Client: The target is a TetR/AcrR family transcriptional regulator from Microbacteriaceae, with this sequence: MARRLTPEARRAEIVETAHQVIAEKGYRSLSLRAVATRCGMSAPGLMYYFPDMQSLLEAVLEHRDEVDIAAIVPEDLGEQSFADLIDAAAAYYVERVDDQRSFDALEAEALDPNHPAHSWFAARNARNIELLRPVIEREFADPDTAMRMLRYLFDGLRLNWLRNPDTRALFEDVHAVRSFLLNGLERKVPAAG

The starting minibinder is: MSKKKKVDNAIFKLILKILKALDDGNTEKAEELLEEIEEIAENSDDPEDYKPIIEFVKKLIKS

Here is the predicted structure of the unmutated complex.
């Protein structure tokens, strides 16, 4: 039975429901029919909002990023150090191993150019770079290299952790990555010293 | 999430706070946080499992 919602509120309900399906059963379980059933609407009714799996999947992935960014990144980045952001992300994701494992598996599948999330993941990389750029440019003499090293080191650290999740070993790896980025890359010379 | 996993995650978050305290030069805060970690580990089901990470953190505070 459909409730009386604005189109925007109905769309948000569909995305939240799809997020719940993914949390319970993983990305491979997501289908237009499964989500429509859980929302109490017909498949054609859902297809008015999301005509195909690509559009639904992209909306769900965008919602996930919005939730995660809001939890990790403060609205005022002017006071946050780069180390603060690493620590906030680590603290946030350590409790979300299963979600992160499913997300990384999906990203690996999406390397195939024909995968419905392929272009979304490509665009996401650019958005994440732009989100972090102000902090990186403030602290590092060569921000492009620092951003590249951050991306490579964090991807490797995360995949290693997800293969055999060991929270104690994760700390040692976070410490090593922090130390490399903070002490091993050339820092920007402050104007006042 | 299992009870052990919750303890592991709580200790991990405290260790991140130790890293911040050391970045700030606040060794006293780092030592207070270590005591909290030791209390949590002692009250856990398997206190011996945390000895290696506690020793690693002690070395960081001394360095």
């Amino acid at each position: 039975m459909a409730r009386r919602l604005t189109p925007e509120a109905r769309r948000a309900e569909i995305v939240e429901t799809a997020h719940q399906v993914i949390a319970e059963k993983g990305y491979r379980s997501l289908s237009l029919r499964a989500v429509a059933t859980r929302c109490g609407m017909s498949a054609p009714g859902l297809m008015y909002y999301f005509p195909d799996m690509q559009s639904l999947l992209e909306a769900v992935l965008e919602h996930r990023d919005e939730v995660d960014i809001a939890a990790i990144v403060p609205e005022d980045l002017g006071e946050q150090s780069f180390a603060d952001l690493i620590d906030a992300a680590a603290a946030y994701y350590v409790e979300r191993v299963d979600d992160q494992r499913s997300f990384d598996a999906l990203e690996a599948e999406a390397l195939d150019p024909n995968h419905p999330a392929h272009s979304w993941f490509a665009a996401r990389n650019a958005r994440n770079i732009e989100l972090l750029r102000p902090v990186i440019e403030r602290e590092f003499a060569d921000p492009d290299t620092a951003m590249r090293m951050l991306r490579y080191l964090f991807d490797g650290l995360r995949l290693n952790w997800l293969r055999n999740p060991d929270t104690r070993a994760l700390f040692e790896d976070v410490h090593a990555v922090r130390s490399f980025l903070l002490n091993g890359l050339e820092r920007k010379v402050p104007a006042a010293g | 999430m299992s009870k052990k996993k919750k303890v592991d995650n709580a200790i991990f978050k405290l260790i991140l706070k130790i890293l911040k305290a050391l970045d700030d030069g606040n060794t006293e805060k780092a030592e207070e946080l270590l005591e909290e970690i030791e209390e949590i580990a002692e009250n856990s089901d398997d206190p011996e499992d945390y000895k290696p990470i506690i020793e690693f953190v002690k070395k960081l505070i001394k360095s």

Consultant: All structures and binding effects here are computed by a model, not measured.

Client: Consider Y50W with V57I in the binder. Does the pair raise, lower, or preserve binding?

Consultant: It is predicted to preserve it. Both sit in helix 3. W50 reaches the target's R168, where Y50 has no stable contact, but I57 loses the hold V57 has on the target's F171, and the binder's F56 leaves the target's E172. Gains and losses may cancel. The starting design remains the current lead.

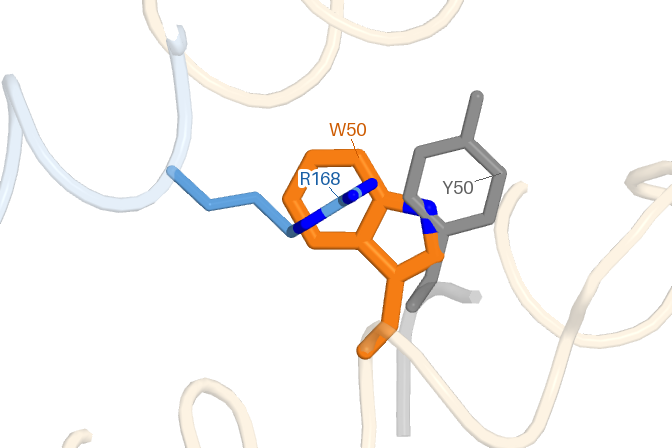
Y50W beside the target's R168, with the old side chain gray, the new one orange and target residues blue. Throughout, dashed lines are the polar contacts of just the one model drawn; only those that persist from model to model count as bonds in the text.

Client: Does P52L leave binding intact?

Consultant: No, it is predicted to impair binding. P52, in helix 3, has no stable target contact, yet with leucine the model cannot place the binder reliably. The contacts don't explain this, and proline stays.

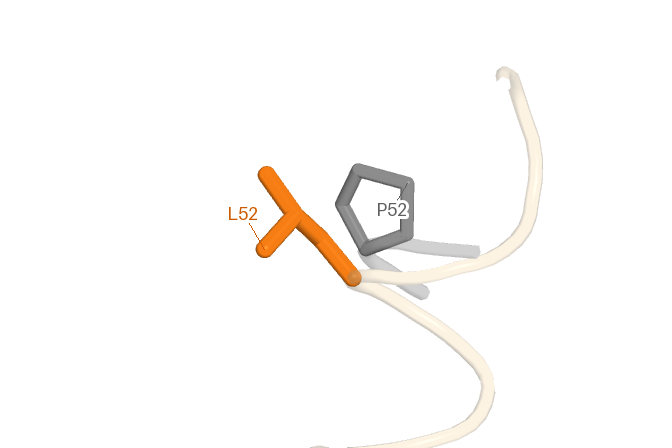
P52L, with no target residue near enough to be drawn.

Client: Give a verdict on F12M with F56I: tighter, looser, or same binding?

Consultant: Looser, by prediction. In helix 1, F12 nestles among the target's A90, V94, T167, L170 and F171, while F56 rests on the target's F171 and E172. With both rings gone, the binder's position is uncertain. Lost aromatic packing is a plausible cause, but neither replacement can be singled out, and neither is kept.

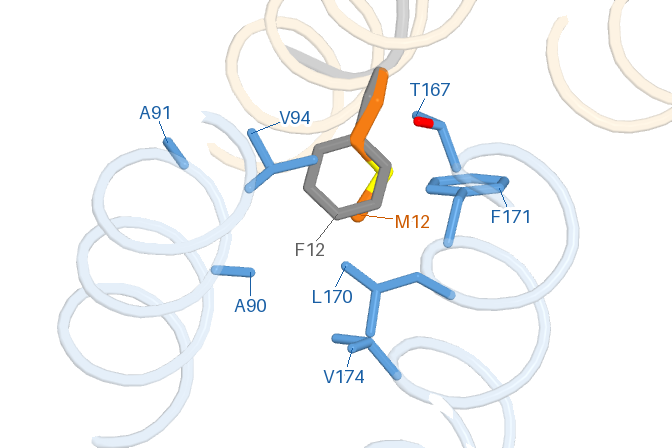
F12M among the target's A90, V94, T167, L170 and F171.

Client: Consider T27K with F56Y. Do they raise, lower, or preserve binding?

Consultant: They raise predicted binding greatly, and this design becomes the current lead. Position 27, in helix 2, has no stable target contact before or after. Y56 keeps the packing on the target's F171 and E172 and adds a hydroxyl capable of hydrogen bonding. The binder's L19 gains the target's H175, while its D8 leaves the target's T167. These modest shifts don't show which replacement matters.

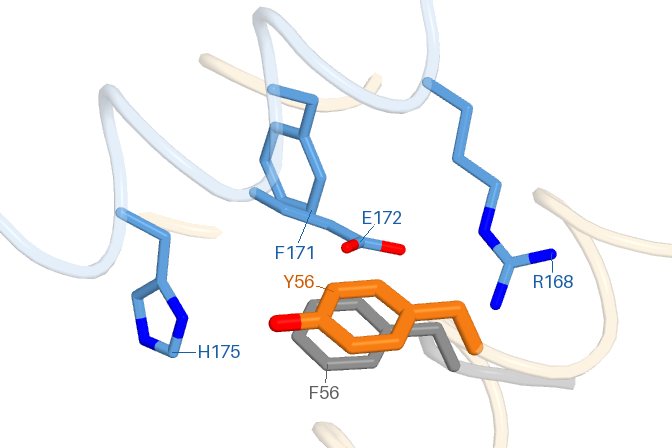
F56Y near the target's R168, F171, E172 and H175.

Client: Does K13R leave binding intact?

Consultant: No, modelled binding weakens. K13, in helix 1, lies against the target's A91 and E95 and forms a salt bridge with E95. Arginine keeps the bridge but trades packing on A91 for a hydrogen bond to its backbone. Lysine's slimmer side chain may fit better, and it stays.

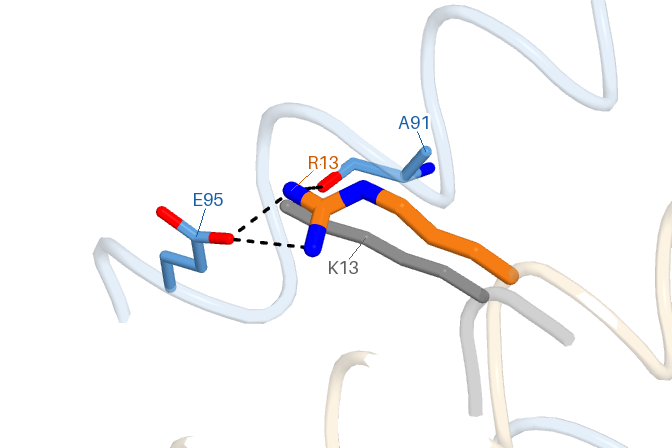
K13R with the target's A91 and E95.

Client: Give a verdict on D23G: tighter, looser, or same?

Consultant: The prediction is looser. D23, in helix 1, forms a salt bridge with the target's R178, which glycine cannot make. The binder's D8 regains the target's T167, but that seems too little to make up for the lost charge pair. D23 stays.

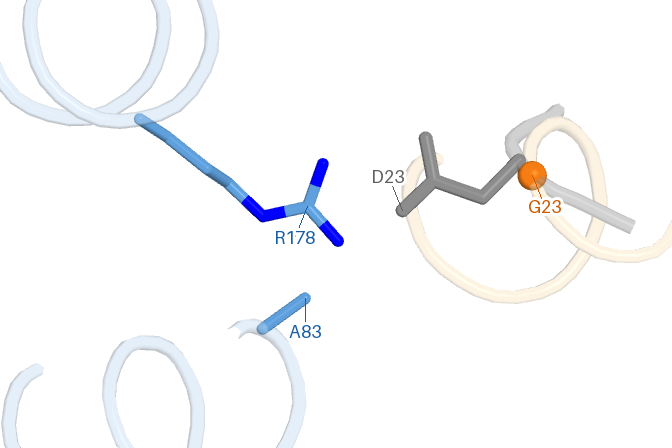
D23G near the target's A83 and R178.

Client: Consider F12Y. Does it raise, lower, or preserve binding?

Consultant: It lowers predicted binding sharply, leaving no dependable bound arrangement. The target's pocket around F12, including V94, L170 and F171, is largely nonpolar, so an added hydroxyl probably lacks either room or a partner. The current lead keeps phenylalanine.

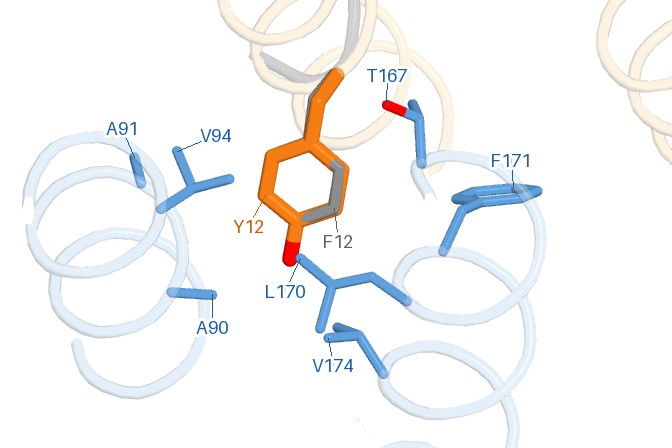
F12Y among the target's A90, V94, T167, L170 and F171.

Client: Does D23N leave binding intact?

Consultant: No, a large loss is predicted, and the binder's placement becomes uncertain. Asparagine resembles aspartate in shape but has no charge to pair with the target's R178. Together with the glycine result, this suggests that the charge matters, though it doesn't explain why asparagine fares worse. D23 stays.

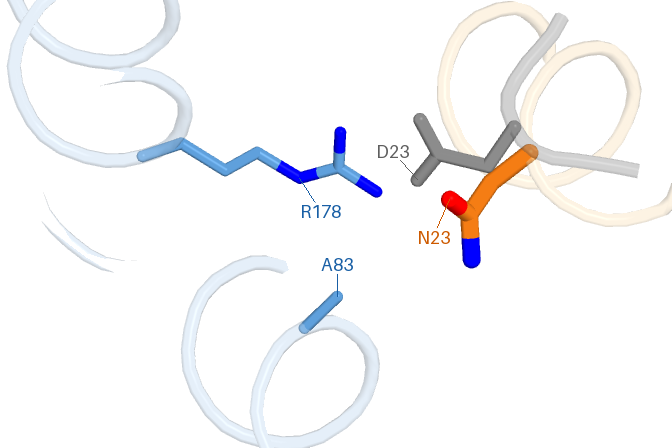
D23N near the target's A83 and R178.

Client: Give a verdict on P52E: tighter, looser, or same?

Consultant: About the same, in the model. In the current lead, P52 touches the target's R168. Glutamate keeps that contact and adds a salt bridge, and the binder's D8 regains the target's T167. The new charge pair may earn little because water competes for it. The current lead is unchanged.

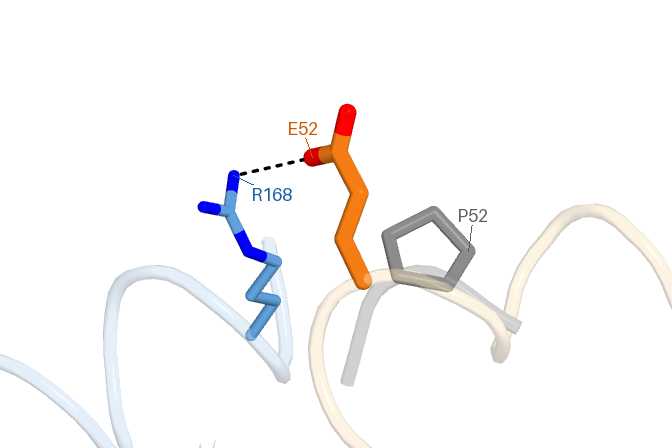
P52E beside the target's R168.

Client: Consider P52L with Y56F. Do they raise, lower, or preserve binding?

Consultant: They are predicted to lower it greatly. P52 meets the target's R168 and Y56 its F171 and E172, but with both replaced the model finds no reliable complex. Undoing the tyrosine may be responsible, yet P52L also hurts the starting design, so the cause is unresolved. Neither is kept.

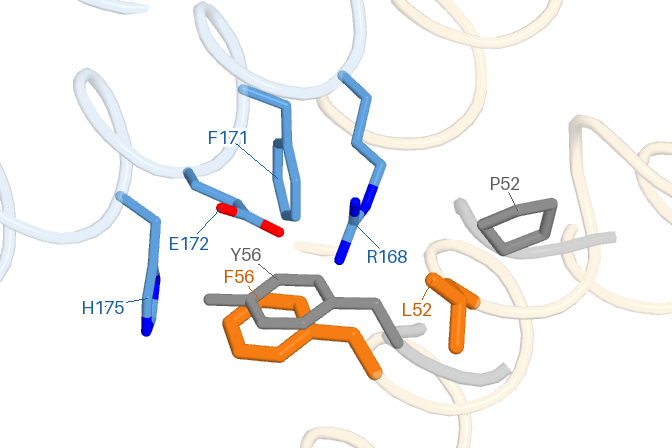
Y56F and P52L with the target's R168, F171, E172 and H175.

Client: Does L60N leave binding intact?

Consultant: No, it is expected to impair binding. L60, in helix 3, covers the target's F171 and H175, whereas asparagine only grazes H175. A shorter, polar side chain is probably a poor cover for those rings, so leucine stays.

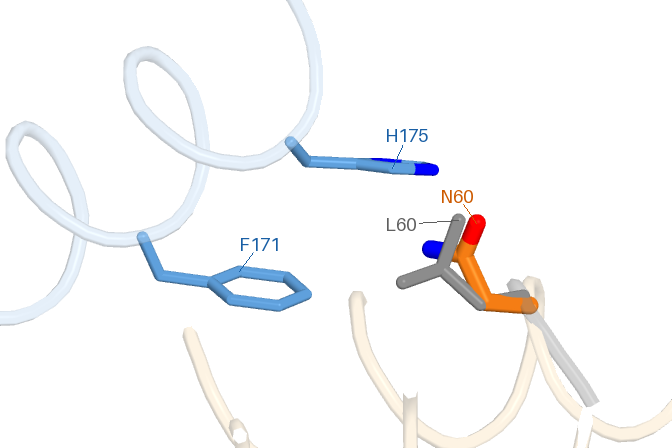
L60N with the target's F171 and H175.

Client: Give a verdict on N9V: tighter, looser, or same?

Consultant: Tighter, as predicted, making this design the current lead. In helix 1, both N9 and V9 lie against the target's V94 and E95, and the binder's D8 now regains the target's T167. Nonpolar valine probably suits V94 and the carbon stretch of E95 better than an amide does.

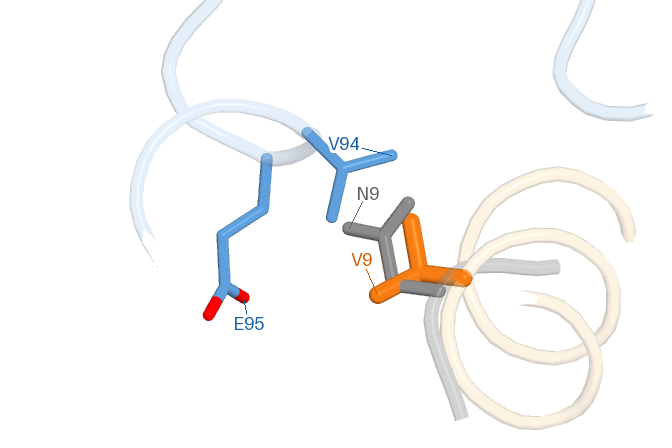
N9V against the target's V94 and E95.

Client: Consider D8E with Y56F. Do they raise, lower, or preserve binding?

Consultant: Computed binding falls steeply, with no trustworthy placement of the binder. In the current lead, D8 in helix 1 touches the target's T167, and Y56 hydrogen-bonds to the target's H175 besides packing on F171 and E172. Phenylalanine cannot make that bond. Both designs that undo the tyrosine fare badly, which hints at its value, but each carries a second replacement. D8 and Y56 stay.

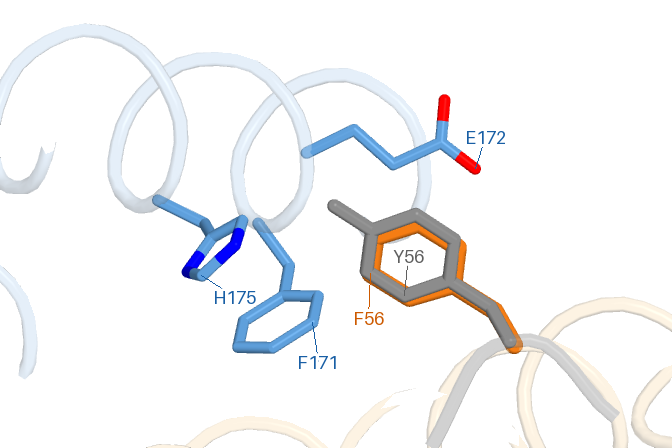
Y56F near the target's F171, E172 and H175.

Client: Does P52L alone leave the current lead's binding intact?

Consultant: Yes, predicted binding is essentially untouched. Leucine rests on the target's R168 just as proline does. Since the same replacement harms the starting design, its effect seems to depend on the rest of the binder. It is not adopted.

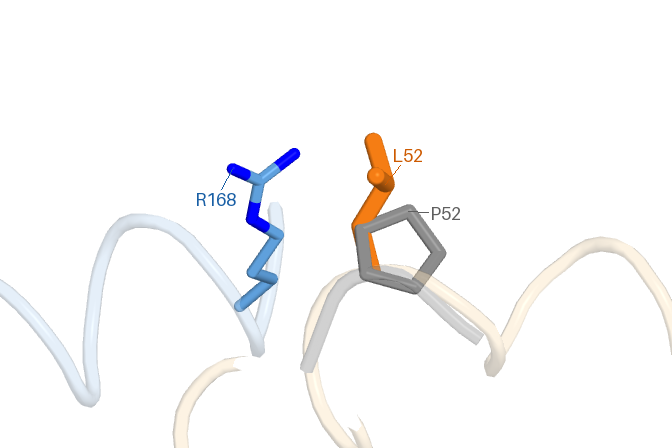
P52L beside the target's R168.

Client: Give a verdict on L60F: tighter, looser, or same?

Consultant: Looser, the model predicts. Phenylalanine keeps contact with the target's H175 but loses F171, as asparagine does. Being nonpolar is apparently not enough, and leucine's branched shape may be what lets it reach both rings. L60 stays.

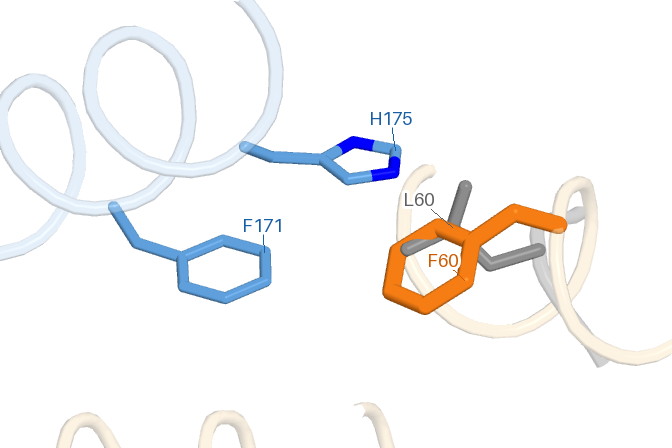
L60F with the target's F171 and H175.

Client: Consider L19G. Does it raise, lower, or preserve binding?

Consultant: It lowers predicted binding by a wide margin. L19, in helix 1, spans the target's F171, H175 and R178, while glycine merely brushes R178. The binder's D8 also slips off the target's T167. Removing leucine probably leaves a gap in the interface and may loosen the helix, so L19 stays.

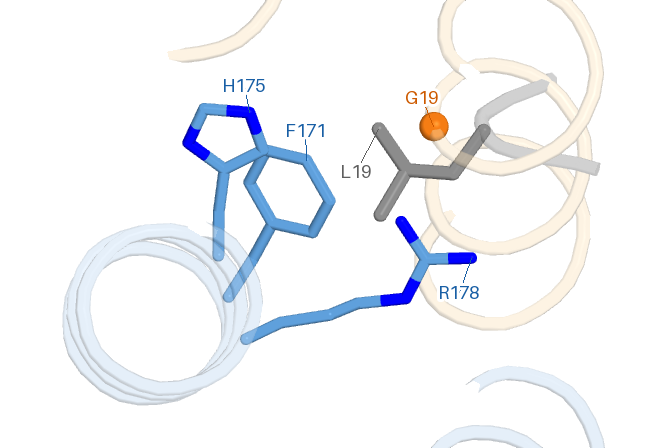
L19G near the target's F171, H175 and R178.

Client: Does P52A leave binding intact?

Consultant: Yes, it is essentially unchanged in the prediction. Alanine hardly reaches the target's R168, and the binder's M1 picks up the target's E95. Proline's contact with R168 seems to contribute little, and the current lead stands.

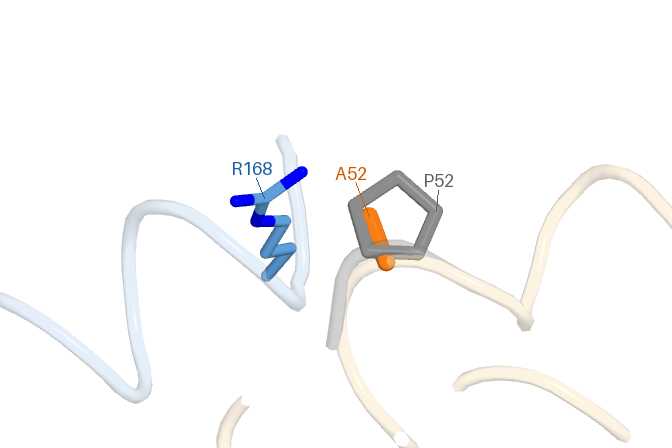
P52A beside the target's R168.

Client: Give a verdict on I15G: tighter, looser, or same?

Consultant: Much tighter, by prediction, and this design becomes the current lead. I15, in helix 1, presses on the target's F171, which glycine scarcely touches. Meanwhile the binder's V57 gains packing on F171, and its K13 on the target's E95. Glycine usually costs helix stability, but removing bulk here may let both helices settle closer around F171.

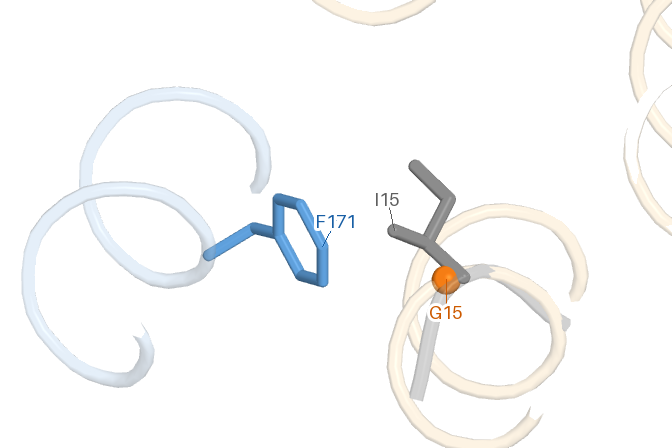
I15G beside the target's F171.

Client: Which design is best overall?

Consultant: The one carrying N9V, I15G, T27K and F56Y. It is predicted to bind far better than the start, with a confidently modelled interface. Its sequence is: MSKKKKVDVAIFKLGLKILKALDDGNKEKAEELLEEIEEIAENSDDPEDYKPIIEYVKKLIKS

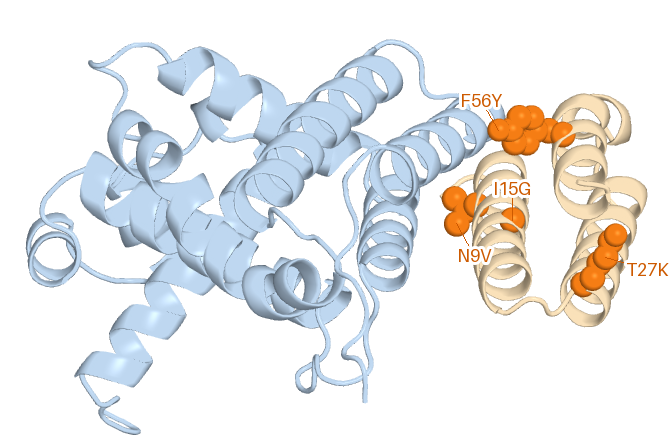
The final complex, with the target pale blue, the binder pale orange and side chains that differ from the start as orange spheres.

Client: What does this target want from a binder?

Consultant: The predictions favor a close nonpolar fit around the target's F171, supplied by the binder's F12, L16 and L19 in helix 1 and I53, Y56, V57 and L60 in helix 3. They favor phenylalanine at 12, leucine at 19 and 60, valine at 9 against the target's V94, and glycine over isoleucine at 15. Tyrosine at 56 can hydrogen-bond to the target's H175, though its benefit is never separated from other replacements.

Around that core, they favor opposite charges: the binder's D23 with the target's R178, and K13 with its E95. The binder's K20 also pairs with the target's D84, but is untested. Position 52 tolerates several side chains in the improved designs, without gain.

They argue against a hydroxyl at 12, arginine at 13, stripping the side chain at 19, losing the charge at 23, and a polar or aromatic substitute at 60.